# Refining a nanobody against a Pseudomonas DUF3757 protein

The surface this nanobody covers on its target, a DUF3757 domain-containing protein from Pseudomonas, is made of β-strands bordered by an acidic loop. The strands present aromatic and aliphatic side chains mixed with polar and charged ones.

Target sequence: MRVLSTALLALFMSGTALAATCPEPKDIKEASTQSTEDGFSGYHYTSADGKWKGFAPNADDKGTKEVQLASLKFVNSQEGSTSTICRYTDAKGGGLSLSSKK

Starting nanobody sequence: QGQLVESGGGLVQPGGSLRLSCADAGDTFSSDYMAWYRQAPGKERELVARISPDGSTLYADFVKGRFTISRDNAKSTLYLQMNSLKPEDTAMYYCARISIGGRGWFEIYWGQGTRVTVSA

This is the structural model for those sequences.
Amino acid sequence: MRVLSTALLALFMSGTALAATCPEPKDIKEASTQSTEDGFSGYHYTSADGKWKGFAPNADDKGTKEVQLASLKFVNSQEGSTSTICRYTDAKGGGLSLSSKK
Amino acid sequence: QGQLVESGGGLVQPGGSLRLSCADAGDTFSSDYMAWYRQAPGKERELVARISPDGSTLYADFVKGRFTISRDNAKSTLYLQMNSLKPEDTAMYYCARISIGGRGWFEIYWGQGTRVTVSA
């Protein structure tokens, strides 16, 4: 029944977001239009909760997207002094980095 | 990744000059784009200048030839020479390292900033 669930609920509350920092690929959204970031053309990406943001420059000068979200997989994360970085790669080797301030 | 440490900010009169420096303790300086950004009170952070690994430069329109970005890869140091300073140049100036690892991982690393105040 739910006796195990009561203990699991307590673990849910105690084992909270401290362990799960990077967004799952399914929760990452691509901006609907291309933009320019510091002289690079590409797309902005945001997690569903708005906490994580990133930019992927286009793969070529023809506007080809670097990232295909449908095949995105998590690679690693890195703790920096001011932010945490989450890294992802799609099936064709395109990459995305998302960051959030500490 | 290494820390970025800016220096050279200060108080200067209009028309004066300052030279900002940014030391990068990391070991990828020579392969990264480097940039200076600034943020005035109440405004969003904006690009001032960017320099590629091969030395190609990009300047914001408001610079209008007054600032020169340069890099010394042997010393892992980025510079911004600022001449003909105006009160509107008053801001916190940030060094940034822009890493583009393997085409995919566009990452920006920020320094803590150095303050520039231009007032009579």
């Amino acid at each position: 029944m739910r006796v195990l669930s009561t203990a699991l609920l307590a673990l849910f509350m105690s084992g909270t977001a401290l362990a799960a920092t990077c967004p799952e690929p399914k929760d990452i959204k691509e901006a609907s239009t291309q933009s320019t970031e510091d002289g690079f053309s590409g797309y902005h990406y945001t997690s569903a909760d708005g906490k994580w943001k990133g930019f992927a420059p286009n793969a070529d000068d023809k506007g080809t997207k670097e990232v295909q979200l449908a095949s995105l997989k998590f690679v690693n994360s890195q703790e920096g002094s001011t932010s945490t970085i989450c890294r992802y790669t799609d099936a064709k080797g395109g990459g995305l980095s998302l960051s959030s301030k500490k | 990744q290494g820390q970025l440490v800016e220096s050279g900010g200060g108080l200067v009169q209009p028309g004066g000059s300052l030279r900002l420096s940014c030391a990068d303790a990391g070991d990828t300086f020579s392969s990264d784009y480097m940039a200076w950004y600034r943020q005035a009170p109440g405004k969003e952070r904006e690009l001032v200048a960017r320099i590629s690994p091969d030395g190609s430069t990009l300047y914001a329109d408001f610079v209008k030839g007054r600032f020169t970005i340069s890099r010394d890869n042997a010393k892992s140091t980025l510079y911004l020479q600022m001449n003909s300073l105006k009160p509107e140049d008053t801001a916190m100036y940030y060094c940034a390292r822009i890493s583009i690892g393997g085409r995919g991982w566009f990452e920006i690393y920020w320094g803590q900033g150095t303050r520039v105040t231009v007032s009579a």

Residues are numbered sequentially along each chain, without an antibody numbering scheme. All structures and binding changes here are computational predictions, not experimental observations.

At the start, the target's loop residue Asp38 is surrounded by binder Tyr37 and Leu47 of the framework and Arg50 of CDR2. Target Phe40 lies against binder Tyr33, Arg50, Ile100 and Phe106. CDR3 also extends over the strands, where binder Trp105, Glu107 and Tyr109 cover a patch around target Ile85 and Arg87.

Each design is made from the best one so far, called the parent, and compared with it.

## Design 1: R103S

The CDR3 replacement R103S is predicted to be neutral. Binder Arg103 only grazes target Glu66, whereas serine makes a main-chain hydrogen bond with the backbone of target Gly95. Such a bond needs no particular side chain, and the long, charged arginine appears to contribute little. The starting nanobody remains the parent.

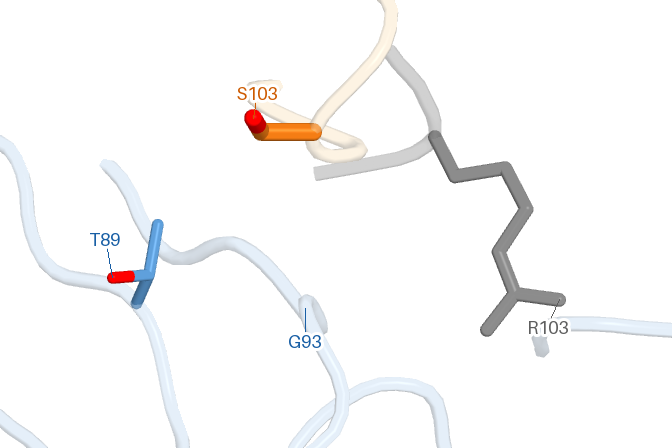
R103S near target Thr89 and Gly93, with the old binder overlaid on the new pose, the old side chain gray, the new one orange and target residues blue. Only one of the repeated predictions is pictured each time, with dashes for its possible hydrogen bonds; only those that persist from model to model count as bonds in the text.

## Design 2: S99D, R103Y and I108K

With S99D, R103Y and I108K together in CDR3, the design outperforms the parent in silico. Binder Ile108 hardly reaches target Asp38, but lysine rests against it and forms salt bridges with both Glu37 and Asp38. Binder Tyr103 lies on target Thr89 and makes the backbone bond to Gly95, while binder Ile98 gains contact with target Asp38. Position 99 has no lasting contact before or after.

Placing a positive charge beside acidic side chains is a plausible source of the gain, although this design cannot separate the replacements. All three are carried forward in the new parent.

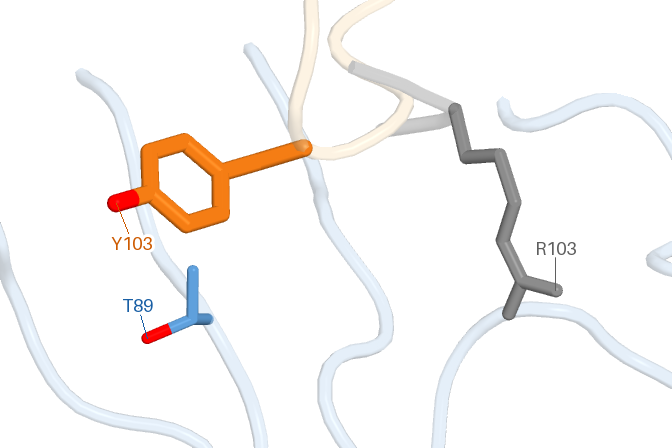
R103Y beside target Thr89, with the old binder overlaid on the new pose.

## Design 3: G102P

G102P, in CDR3, makes predicted binding much weaker. Neither glycine nor proline holds a contact with the target, so contacts do not explain the loss. Proline restricts the backbone and may disfavor the loop shape this parent uses. The parent is kept.

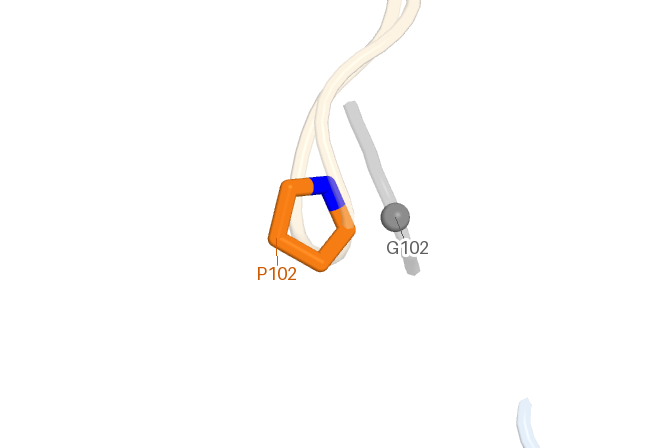
G102P in the binder, with no target residue near enough to be drawn.

## Design 4: Y103R

Restoring arginine with Y103R leaves predicted binding about the same. In this background, binder Arg103 touches target Thr89 and bonds to the Gly95 backbone just as tyrosine does. This suggests that the gain in design 2 owes more to S99D, I108K or both than to the aromatic ring. Tyr103 stays.

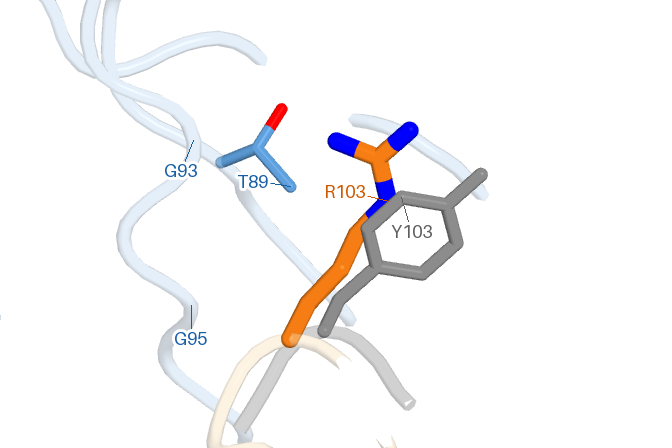
Y103R with target Thr89, Gly93 and Gly95.

## Design 5: K108R

K108R is predicted to be deleterious. Arginine preserves lysine's salt bridges with target Glu37 and Asp38, and the differences appear elsewhere. Binder Arg50 gains a hydrogen bond to the backbone of target Gly39, while binder Tyr109 leaves target Ile85. The larger guanidinium group may shift the neighboring part of CDR3, so equal charge need not mean equal fit. Lys108 is retained.

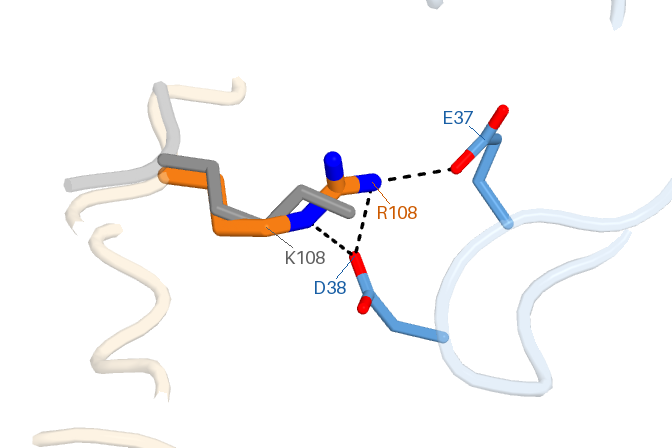
K108R beside target Glu37 and Asp38.

## Design 6: W105L

The design carrying W105L in CDR3 underperforms in silico. Binder Trp105 spreads across target Val75, Arg87, Thr89, Gly95 and Leu96, and hydrogen-bonds to the backbone of Tyr88. Leucine keeps only the contact with Gly95. Though hydrophobic, it lacks both the broad face and the NH donor of the indole ring, which probably accounts for the loss. The parent keeps tryptophan.

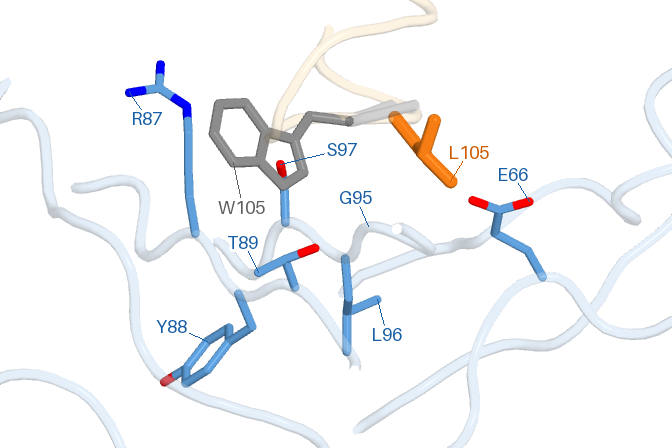
W105L among target Glu66, Arg87, Tyr88, Thr89, Gly95, Leu96 and Ser97.

## Design 7: G104L

G104L is predicted to be strongly deleterious. Binder Gly104 only brushes target Glu66 and Gly95, whereas leucine settles on Thr89 and Gly95. Binder Trp105 also gains contact with target Ser97 and a hydrogen bond to the Leu96 backbone. However, binder Tyr103 loses both its contact with target Thr89 and its backbone bond to Gly95.

The added side chain seems to displace its neighbor from the strand, a reminder to weigh new contacts against lost ones. Gly104 stays.

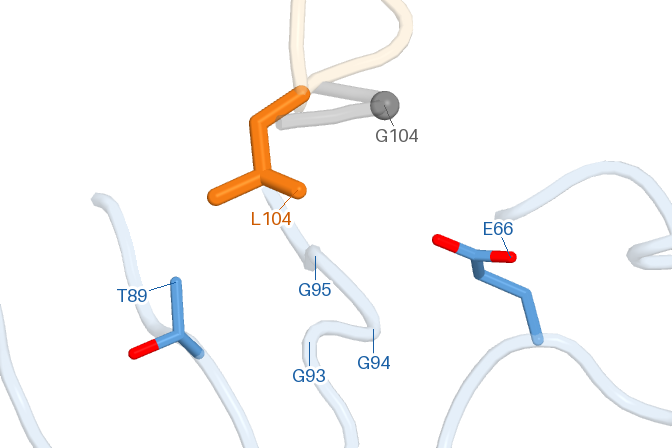
G104L near target Glu66, Thr89, Gly93, Gly94 and Gly95.

## Design 8: Y33V

With Y33V in CDR1, predicted binding is weaker. Binder Tyr33 rests on target Phe40, while valine makes no consistent contact. The short, branched side chain probably cannot span the distance that the ring covers. The replacement is dropped.

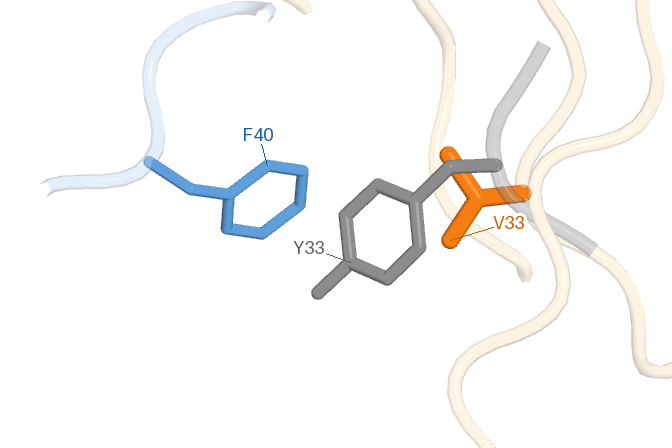
Y33V next to target Phe40.

## Design 9: R50M

The R50M design, altered in CDR2, underperforms by a wide margin in silico. Binder Arg50 touches target Asp38 and Phe40 and donates a hydrogen bond to the Asp38 backbone. Methionine retains only the Phe40 contact, and binder Ile98 and Lys108 also stop packing against Asp38. Arginine's polar tip may therefore hold the acidic loop where other binder residues can meet it. Arg50 is kept.

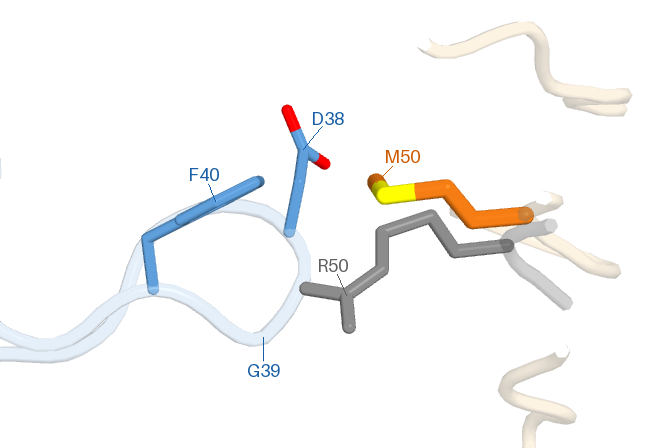
R50M with target Asp38, Gly39 and Phe40.

## Design 10: I98V

I98V, near the beginning of CDR3, performs on a par with the parent in silico. Isoleucine and valine both lie against target Asp38. Both are β-branched and hydrophobic, and the extra carbon of isoleucine appears dispensable. The parent is unchanged.

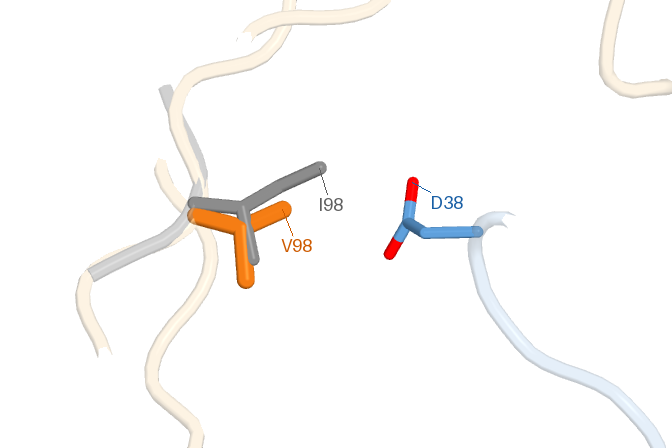
I98V beside target Asp38.

## Design 11: Y103L

Y103L is predicted to be neutral. Leucine reproduces tyrosine's contact with target Thr89 and its backbone bond to Gly95. Taken with the serine and arginine designs, this suggests that the identity of the side chain at binder position 103 matters little. Tyrosine remains in the parent.

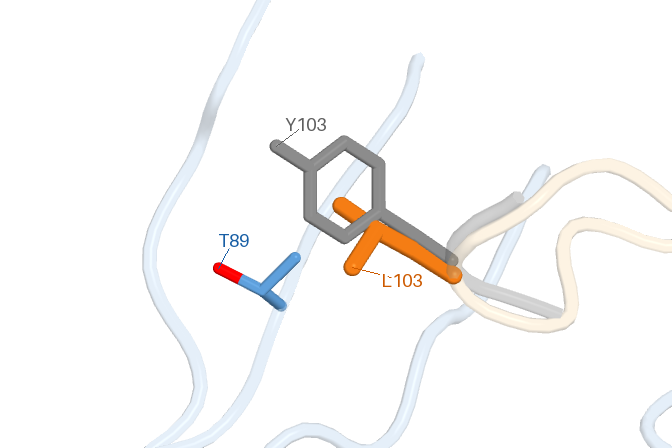
Y103L beside target Thr89.

## Design 12: Y33H, G104R and Y109H

Combining Y33H, G104R and Y109H gives much weaker predicted binding. Binder His33 still meets target Phe40, and Arg104 reaches target Thr89 in place of glycine's glancing contacts. Binder His109 loses the contact that tyrosine makes with target Ile85.

Design 7 makes the loss of glycine a reasonable suspect, but the smaller, more polar histidines may also contribute. No single cause can be assigned, and none of these replacements is kept.

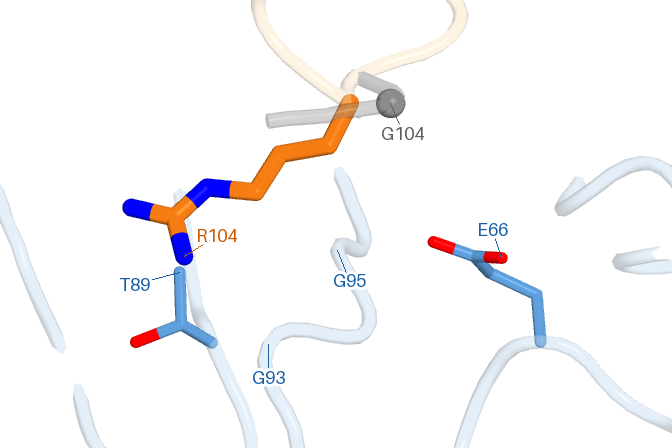
G104R near target Glu66, Thr89, Gly93 and Gly95.

## Design 13: D32S

The CDR1 replacement D32S is predicted to be beneficial. Neither aspartate nor serine touches the target consistently, so the contacts offer no explanation. Removing a negative charge might ease the approach to the acidic loop, or alter how the binder's own loops sit together. This design becomes the parent.

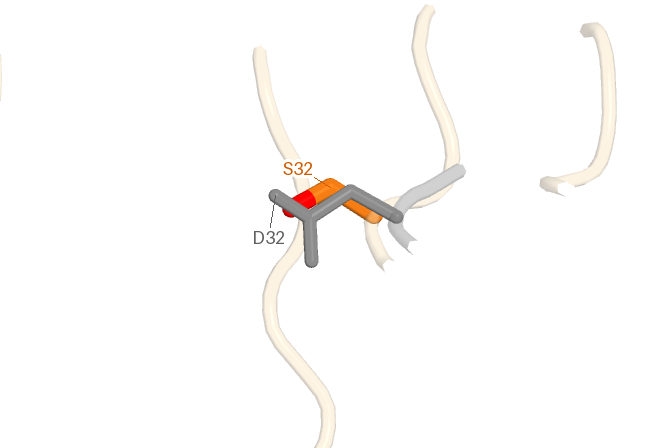
D32S in the binder, with no target residue within drawing range.

## Design 14: S31I

S31I, one position earlier in CDR1, leaves predicted binding essentially unchanged. Neither side chain engages the target, so the added hydrophobic surface presumably has nothing there to bury itself against. The parent keeps Ser31.

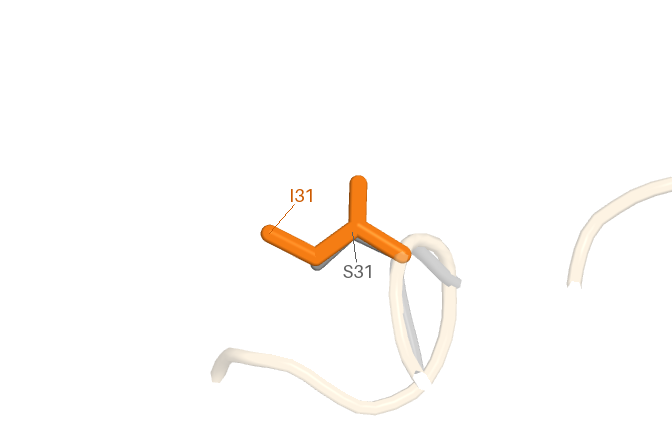
S31I in the binder, with no target residue close enough to show.

## Design 15: Y33Q

The Y33Q design underperforms the parent in silico. Like tyrosine and unlike valine, glutamine reaches target Phe40. Reach alone therefore seems insufficient: a flexible, polar amide probably complements a phenyl ring less well than another aromatic ring does. Binder Tyr33 stays.

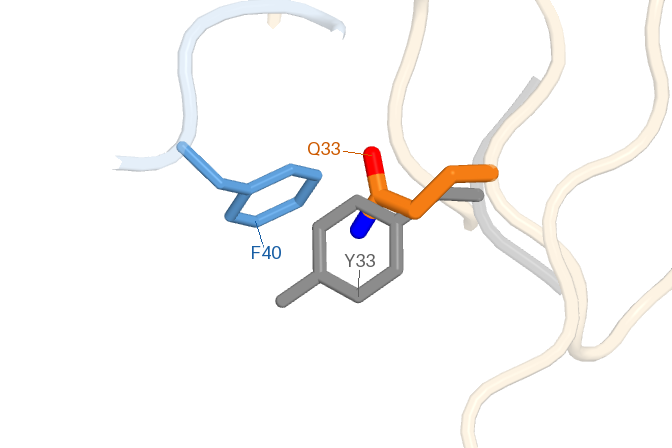
Y33Q next to target Phe40.

## Design 16: D99S, Y103R and K108M

Together, D99S, Y103R and K108M are predicted to be strongly deleterious. The model cannot place this binder reliably, so its new contacts are unknown. In the parent, binder Asp99 has no stable contact, Tyr103 meets target Thr89, Gly93 and Gly95, and Lys108 pairs with target Glu37 and Asp38.

Methionine cannot form those salt bridges, and Y103R alone is neutral in an earlier parent. Losing the lysine is thus a plausible cause, but an indirect role for Asp99 remains possible. The parent is retained.

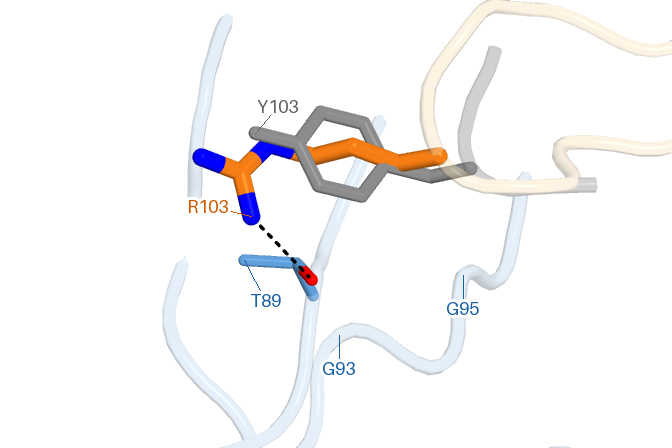
Y103R near target Thr89, Gly93 and Gly95.

## Design 17: R50G, K108A and Y109D

With R50G, K108A and Y109D, predicted binding is far weaker, and no dependable binding arrangement emerges. The first two replacements remove positive side chains that engage target Asp38. The third puts a carboxylate where binder Tyr109 covers the hydrophobic target Ile85. Each could be costly, but their shares cannot be separated. None is carried forward.

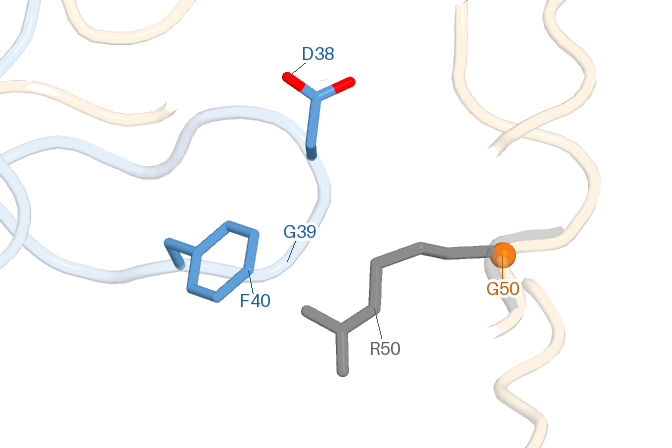
R50G with target Asp38, Gly39 and Phe40, the variant overlaid on the parent's pose.

## Design 18: G102P

G102P, applied to the parent that carries Ser32, outperforms that parent in silico. As in design 3, neither glycine nor proline has a persistent target contact, so contacts explain neither outcome.

The two parents differ only by D32S. One possibility is that this CDR1 change lets CDR3 adopt a shape that proline can stabilize. A replacement's predicted effect can evidently reverse with its background. Pro102 joins the new parent.

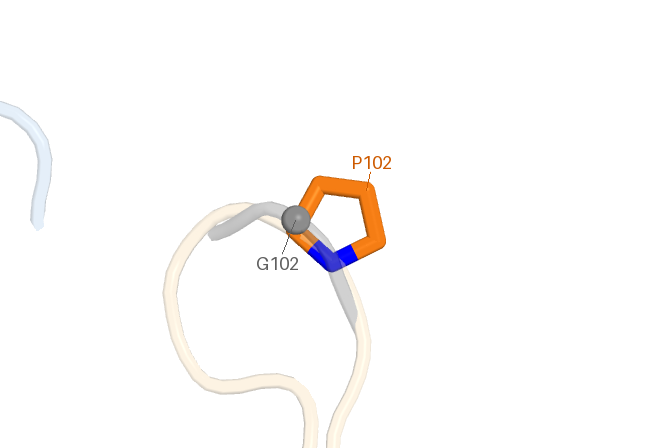
G102P in the Ser32 binder, with no target residue near enough to be drawn.

## Design 19: E107Y

E107Y, in CDR3, is predicted to be highly deleterious. Binder Glu107 forms a salt bridge with target Arg87, hydrogen-bonds to Ser97, and lies against Ile85 and Ser97. The tyrosine variant yields no trustworthy complex to compare. A bulky, neutral ring cannot replace the charge pairing and may also crowd the site. Glu107 is retained.

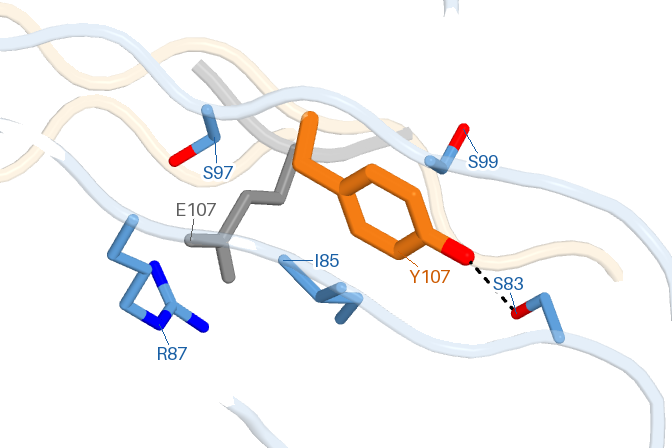
E107Y among target Ser83, Ile85, Arg87, Ser97 and Ser99.

## The resulting nanobody

The best overall is design 18, which carries D32S, S99D, G102P, R103Y and I108K. It far outperforms the starting nanobody in silico, and its interface is modelled with confidence.

Final sequence: QGQLVESGGGLVQPGGSLRLSCADAGDTFSSSYMAWYRQAPGKERELVARISPDGSTLYADFVKGRFTISRDNAKSTLYLQMNSLKPEDTAMYYCARIDIGPYGWFEKYWGQGTRVTVSA

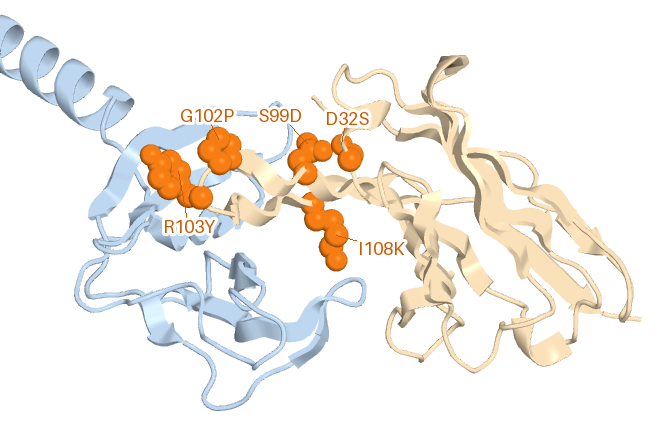
The whole final complex, with the target pale blue, the binder pale orange and side chains that differ from the start as orange spheres.

## What this target wants from a binder

Around target Glu37 and Asp38, the predictions favor positive side chains of the right shape: arginine at binder position 50 to bond with the loop backbone, and lysine in preference to arginine at 108. Against target Phe40, they favor tyrosine at binder position 33 over valine or glutamine. Binder Tyr37, Leu47, Ile100 and Phe106 also line this region, although no design tests them.

Across the strands, the predictions favor a broad tryptophan at binder position 105 and a glutamate at 107 facing target Arg87. Glycine at 104 appears to let the loop lie close to the target. Binder Tyr109 covers target Ile85, but it is replaced only in combination, so its importance is less certain.

Binder position 103 accepts varied side chains, while 98 tolerates valine and 31 isoleucine. Ser32 and Pro102 improve predicted binding without steady target contacts, with proline favored only in the Ser32 background.

The predictions argue against stripping charge from binder positions 50, 107 and probably 108, shrinking the rings at 33 and 105, or adding bulk at 104.